# Minibinder mutants against a polymerase beta nucleotidyltransferase domain

The target was a bacterial polymerase beta nucleotidyltransferase domain-containing protein.

Target sequence: MDKKEAIEKLRIYKKRLSQHMAFDKMVLFGSYARGTQREDSDVDVAIIVDEAPGDFFSTRPVLWKVRREVDDRIEPVLFETRHDESGFLSEIMRTGVLI

Starting binder: LEQFKGKKYGDMSPQLKKELRELFEDAANAVEDLIKYHPGVSEEELREIYQLGLRIFEEYGKDDPDVEKEFLRIKRLIEDALKRMQ

In silico complex, binder last:
């Protein structure tokens, strides 16, 4: 799968995820964002929220449930804007592809 | 979680059992990503996730081998992360 196809899949994913939870932004990162992906690479996508609603089991598994409906190569990761102690979210926002 | 509330495992439909299995599989994947992408996660947060998973497993999933498999994966992931933090 090339980067263009990955972005198209993520647009479908974004639409479906919005039916299950609120989020601020969705940003492609990792090898697909850099153009260094292999055929078997996961599609890394950041789901950005102010603060995750509810408990771990009510929130984080939903990302994977919706992923199951779209494409098994999508790897969703939740990020909270209030907690970027490492600067990794800031780097994703700077270098990633907004969906 | 609300779809499971008040139900015993033996009274769950096949579809509800499937949803419980998928919940734990999805939760285990989410724990793995939390540890991988959030190196600043606290010991307290990991223990809270473990305790919540244990409560849900014991209440609803302890009689299902596939749910048990995924819960044990969550346990292992958290235990390994906690050992690295010490």
């Amino acid at each position: 799968m090339d980067k263009k196809e990955a972005i198209e899949k993520l647009r479908i994913y974004k639409k479906r995820l919005s039916q299950h939870m609120a989020f601020d932004k969705m940003v492609l990162f990792g090898s697909y964002a850099r153009g260094t992906q292999r055929e078997d690479s996961d599609v890394d996508v950041a789901i950005i929220v102010d603060e995750a609603p509810g408990d771990f089991f009510s929130t984080r598994p939903v990302l994977w449930k919706v992923r199951r409906e779209v494409d098994d190569r999508i790897e969703p990761v939740l990020f909270e804007t209030r907690h970027d102690e490492s600067g990794f979210l800031s780097e994703i926002m700077r270098t990633g592809v907004l969906i | 979680l609300e779809q499971f509330k008040g139900k015993k495992y033996g009274d769950m439909s096949p579809q509800l059992k499937k949803e419980l299995r998928e919940l734990f599989e999805d939760a285990a994947n989410a724990v793995e990503d939390l540890i991988k992408y959030h190196p600043g996660v606290s010991e307290e947060e990991l223990r809270e996730i473990y305790q919540l998973g244990l409560r849900i497993f014991e209440e609803y999933g302890k009689d299902d081998p596939d749910v048990e498999k995924e819960f044990l994966r969550i346990k292992r992931l958290i235990e390994d992360a906690l050992k690295r933090m010490q």

All structures and binding changes were computed, not measured, with each outcome reflecting how a structure prediction model scored that variant's interface.

## 1. Y37K and I49W

The first mutant, Y37K with I49W, ranked about level with the starting design. In binder helix 1, Tyr37 had rested against target Phe29, Val77, Phe79 and Phe88; Lys37 instead formed salt bridges with target Asp42, Asp44 and Glu75. In helix 2, Trp49 kept the isoleucine's contact with target Phe56. Charge pairing may have offset the lost hydrophobic contact. The starting design remained the current lead.

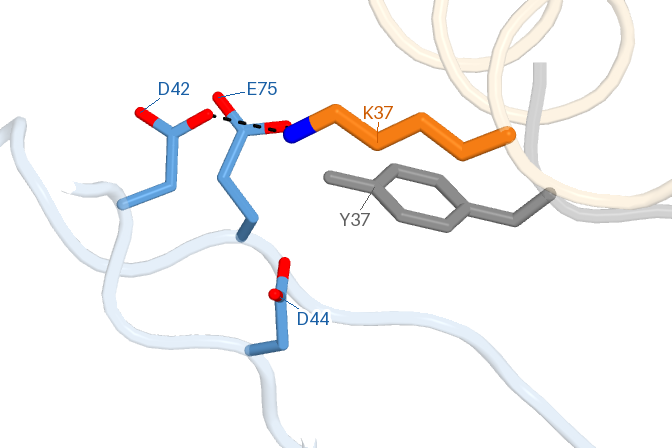
Y37K near target Asp42, Asp44 and Glu75, with the old binder laid onto the new pose; in close-ups the old side chain is gray, the new one orange and target residues blue. These views use one predicted model apiece and draw its polar contacts as dashes; the text goes by what most predictions agree on, which may be fewer bonds.

## 2. L23S

Predicted affinity decreased with L23S, which was dropped. Leu23 in binder helix 1 had covered target Pro61, whereas serine made no lasting target contact. A small polar side chain probably left the nonpolar proline ring less covered, even though binder Ala30 now touched it.

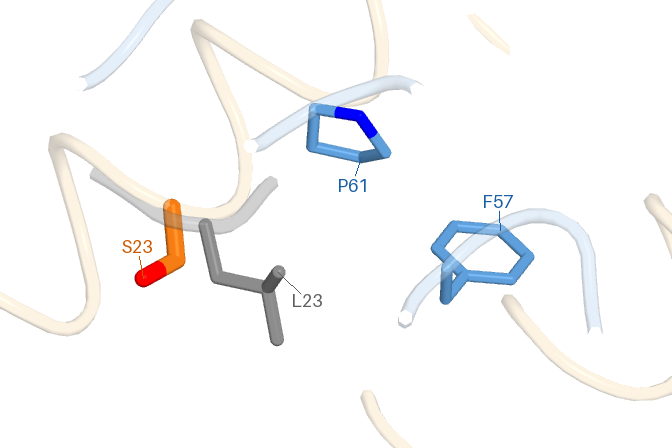
L23S with target Phe57 and Pro61.

## 3. E25Y and G53N

The E25Y and G53N mutant ranked lower and was set aside. In binder helix 1, Tyr25 only grazed target Arg68, as glutamate had. In helix 2, Asn53 pressed against target Phe57, which glycine had scarcely reached, while binder Leu23 lost target Pro61. A polar amide may have crowded the aromatic ring, but neither mutation was tested alone.

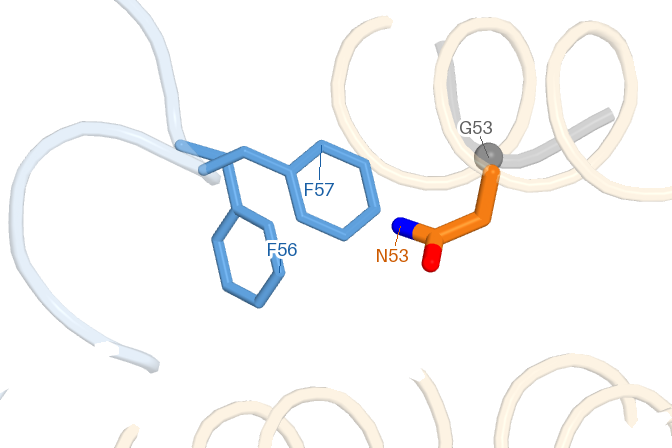
G53N with target Phe56 and Phe57.

## 4. E25Q

E25Q left predicted affinity essentially unchanged, and the current lead stood. Both glutamate and glutamine at this helix 1 position lay at the fringe of target Arg68, so the binder's negative charge there apparently contributed little.

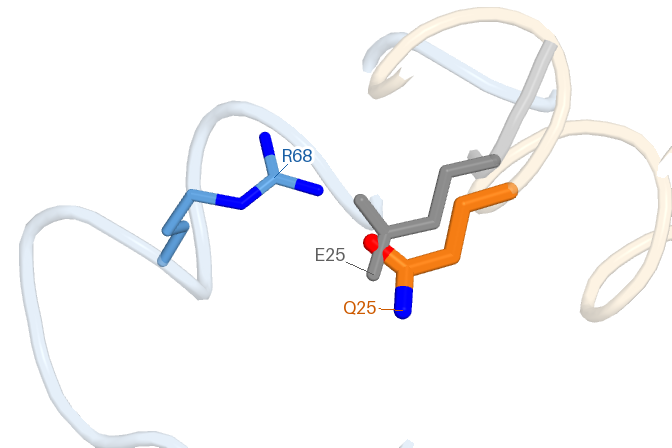
E25Q with target Arg68.

## 5. F24R and A30V

Combining F24R with A30V had a strongly negative predicted effect, and the pair was discarded. In binder helix 1, Phe24 had lain against target Phe57, and Ala30 against target Phe56 and Arg60. The mutant could not be placed reliably on the target, so its contacts were unknown. A charge in place of an aromatic ring, or a branched side chain in a tight space, could each have disrupted the fit.

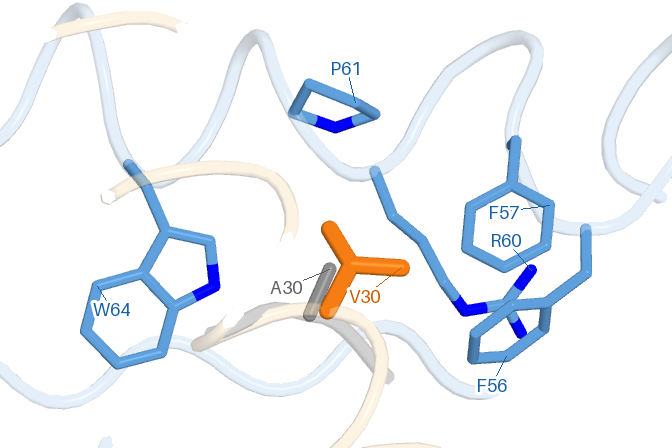
A30V with target Phe56, Phe57, Arg60, Pro61 and Trp64.

## 6. Y37F

By the score, Y37F was comparable to the current lead and was not adopted. Without the hydroxyl, the binder's helix 1 ring still met target Val77, Phe79 and Phe88 but no longer Phe29. Both the hydroxyl and that contact seemed dispensable.

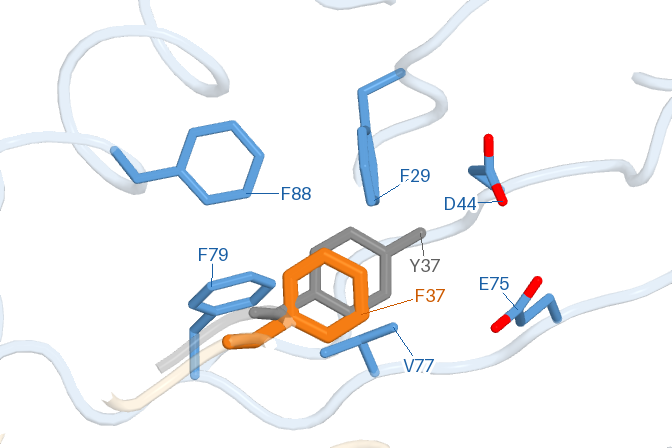
Y37F with target Phe29, Asp44, Glu75, Val77, Phe79 and Phe88.

## 7. D26E and D33N

D26E with D33N proved inferior by the score and was not kept. In binder helix 1, the longer Glu26 retained target Pro61 and Trp64 and reached Lys65, but lost the aspartate's salt bridge to Arg68. Asn33 removed a like-charge pairing with target Glu75 and hydrogen-bonded to the backbone of target Pro76. The lost salt bridge may have outweighed these apparent gains.

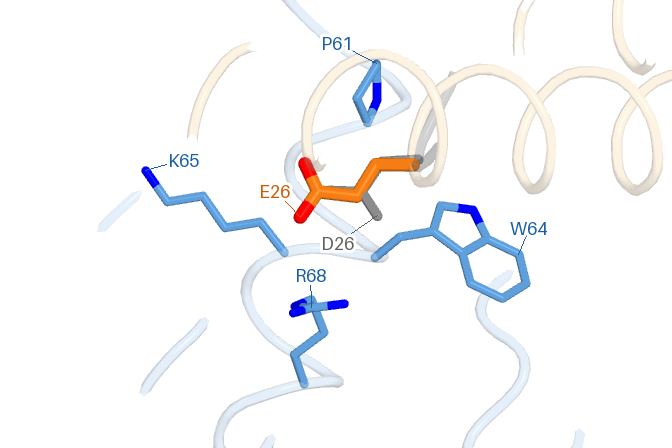
D26E with target Pro61, Trp64, Lys65 and Arg68.

## 8. A30P and L34K

With A30P and L34K, predicted affinity decreased, leaving the current lead in place. Binder Pro30 kept the alanine's contacts with target Phe56 and Arg60 and added Trp64, but proline tends to distort a helix. Leu34, a turn further along helix 1, had only brushed Phe56 and Arg60; lysine put a positive charge near that arginine. Helix strain, repulsion or both could have been responsible.

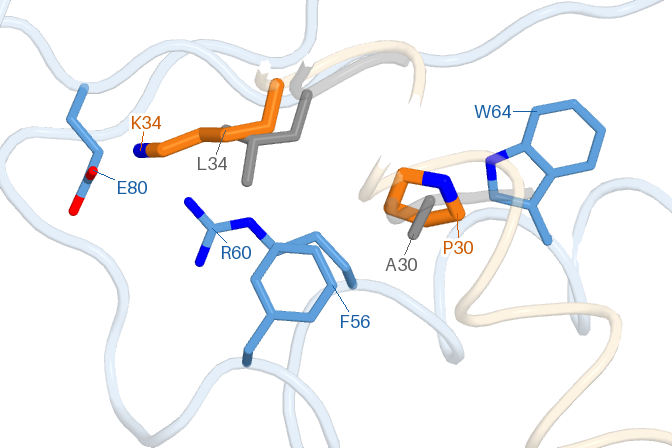
A30P and L34K with target Phe56, Arg60, Trp64 and Glu80.

## 9. L34F

L34F ranked higher and became the current lead. In binder helix 1, phenylalanine settled against target Phe56 and Arg60, which leucine had hardly reached. The larger ring probably filled this space better, and aromatic faces suit both phenyl and guanidinium neighbours. In the following binder loop, Pro39 gained target Ser86, while His38 lost its contact with target Phe79 and its hydrogen bond to the Leu78 backbone.

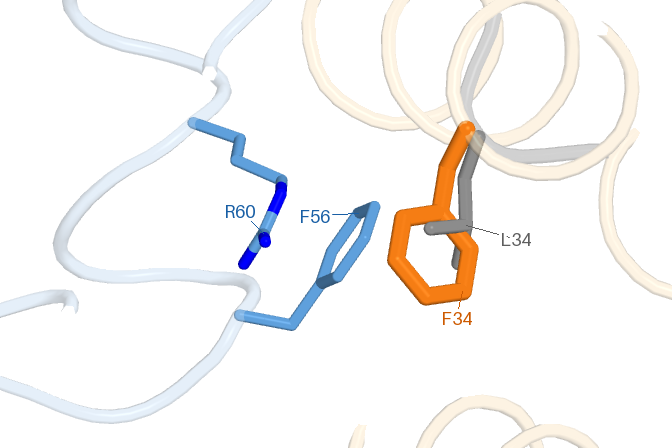
L34F with target Phe56 and Arg60.

## 10. E25D and N29W

Adding E25D and N29W had a negative predicted effect, so neither was retained. In binder helix 1, Asp25 stayed marginal to target Arg68, and Trp29 touched target Trp64 just as asparagine had. The bulky indole found no new partner, but the contacts did not explain the decline.

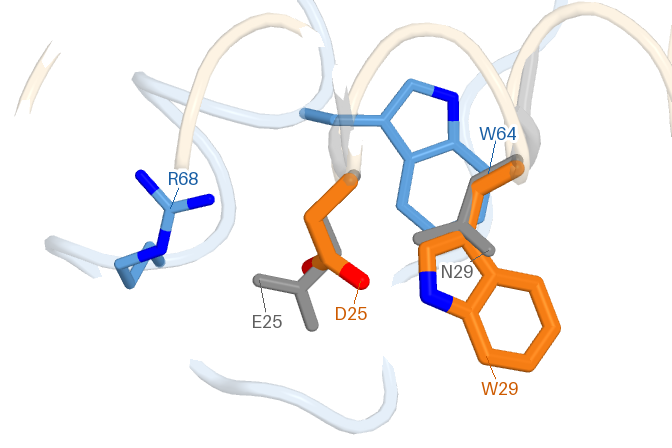
N29W and E25D with target Trp64 and Arg68.

## 11. V31L and L52E

Predicted affinity increased with V31L and L52E, and this mutant became the current lead. In binder helix 1, Leu31 kept the valine's contact with target Phe56. In helix 2, Leu52 had touched target Asp55 and Phe57; glutamate kept both, added Phe56 and hydrogen-bonded to the backbone of Phe56 and Phe57. Binder Leu1 also gained target Ser58.

Backbone NH groups at the start of a helix are good partners for a carboxylate, which may have outweighed repulsion from target Asp55. The two mutations' contributions were not separated.

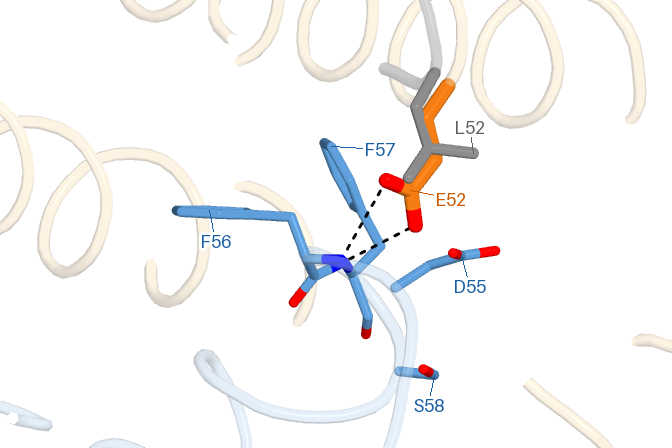
L52E with target Asp55, Phe56, Phe57 and Ser58.

## 12. E68K

The predicted effect of E68K was neutral, and it was left out. Neither side chain at this position in binder helix 3 had sustained contact with the target, which probably made the charge reversal harmless.

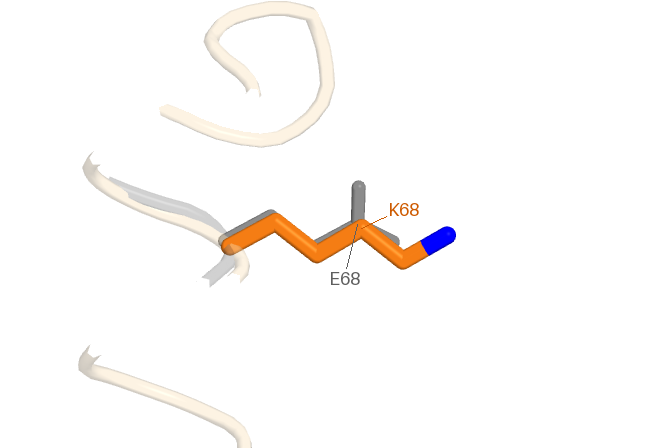
E68K, with no target residue close enough to be drawn.

## 13. H38N and E58K

H38N with E58K ranked alongside the current lead without replacing it. The binder's loop residue His38 had only skimmed target Leu78 and His83, and Asn38 skimmed just His83. Position 58 in helix 2 engaged the target in neither form, so little seemed to be at stake.

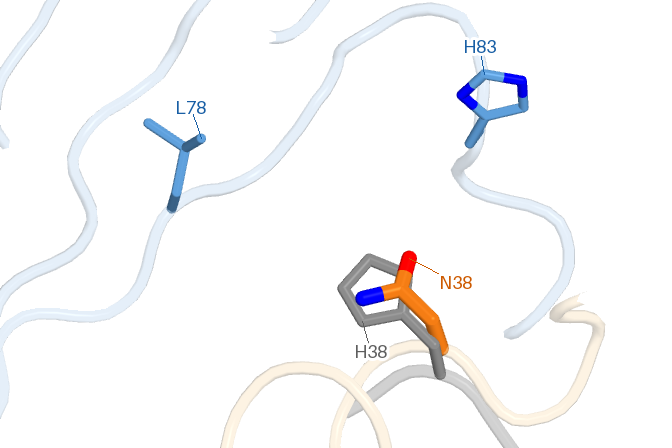
H38N with target Leu78 and His83.

## 14. E22R and E52T

The mutant carrying E22R and E52T ranked lower and was dropped. In binder helix 1, Arg22 replaced a salt bridge to target Arg68 with a like-charge encounter. In helix 2, the shorter Thr52 touched only target Phe57 and lacked the glutamate's backbone hydrogen bonds. Binder Phe24 also lost Phe57, and Leu1 lost target Ser58. Either mutation could plausibly have caused the decline.

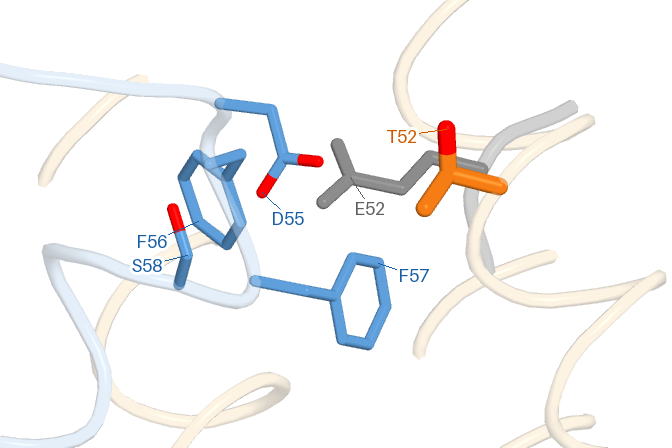
E52T with target Asp55, Phe56, Phe57 and Ser58.

## 15. A27G and L31I

A27G with L31I was inferior by the score and was not carried forward. In binder helix 1, Ala27 had sat against target Phe57, which glycine only grazed. Ile31 kept target Phe56 and added Phe57, but binder Phe24 lost that ring. Removing the methyl group may have loosened both the fit and the helix, although the branched isoleucine could also have contributed.

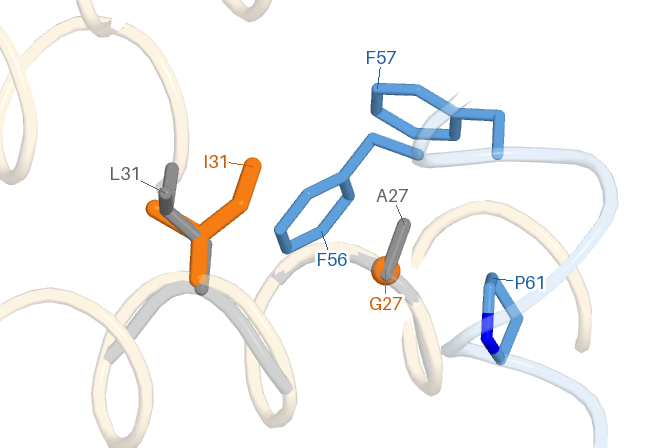
A27G and L31I with target Phe56, Phe57 and Pro61.

## 16. Q15E

Q15E made no appreciable difference to predicted affinity, and the current lead was retained. Position 15 in binder helix 1 made no persistent target contact with either side chain. Binder Leu1 slipped off target Ser58, suggesting that this contact mattered little.

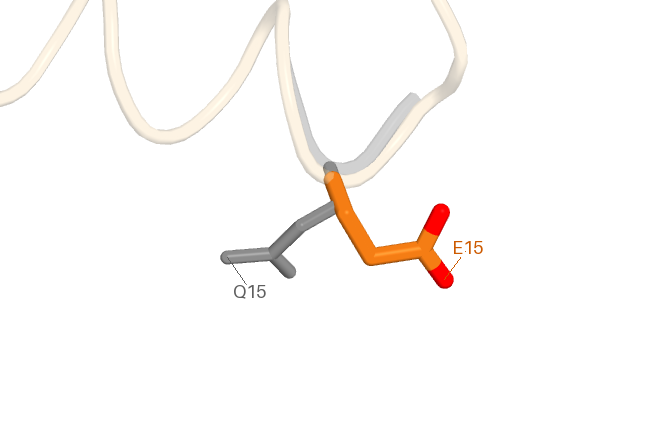
Q15E, with no target residue close enough to be drawn.

## Final design and what the predictions favor

The best design carried V31L, L34F and L52E. It ranked far higher than the start and had a confidently predicted interface.

Final binder: LEQFKGKKYGDMSPQLKKELRELFEDAANALEDFIKYHPGVSEEELREIYQEGLRIFEEYGKDDPDVEKEFLRIKRLIEDALKRMQ

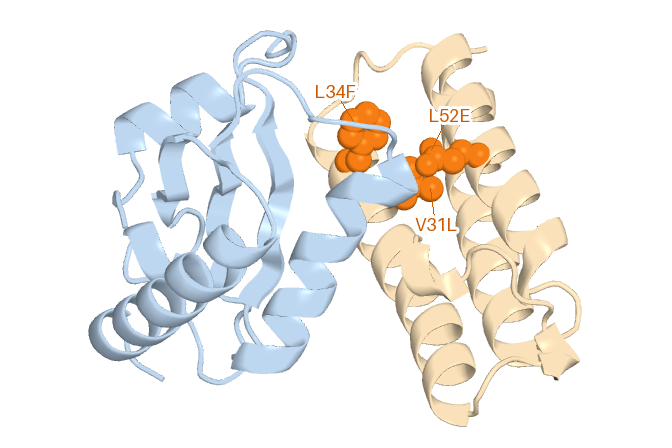
The whole final complex, with the target pale blue, the binder pale orange and side chains that differ from the start as orange spheres.

The predictions favor nonpolar cover for target Phe56, Phe57 and Pro61. Binder Leu23, Phe24, Ala27, Ala30 and Leu31 supplied it from helix 1, supported by Ile49, Ile56 and Ile74. Single mutations gave the clearest evidence: phenylalanine outranked leucine at binder position 34, beside target Phe56 and Arg60, and leucine outranked serine at 23.

Around this core, the predictions favor binder Glu22 and Asp26 paired with target Arg68, and Glu52 reaching the backbone of target Phe56 and Phe57, though all were tested only in paired mutations. Binder position 37 tolerated tyrosine or phenylalanine against target Val77, Phe79 and Phe88, or, alongside I49W, lysine facing nearby acidic residues. Positions 15, 38, 58 and 68 also tolerated the changes tried.

The predictions argue against placing positive charge beside target Arg60 or Arg68, replacing the binder's small Ala27 and Ala30, putting arginine at 24, or adding bulk at 29 or 53. Each warning came from a double mutant, so the individual costs remained uncertain.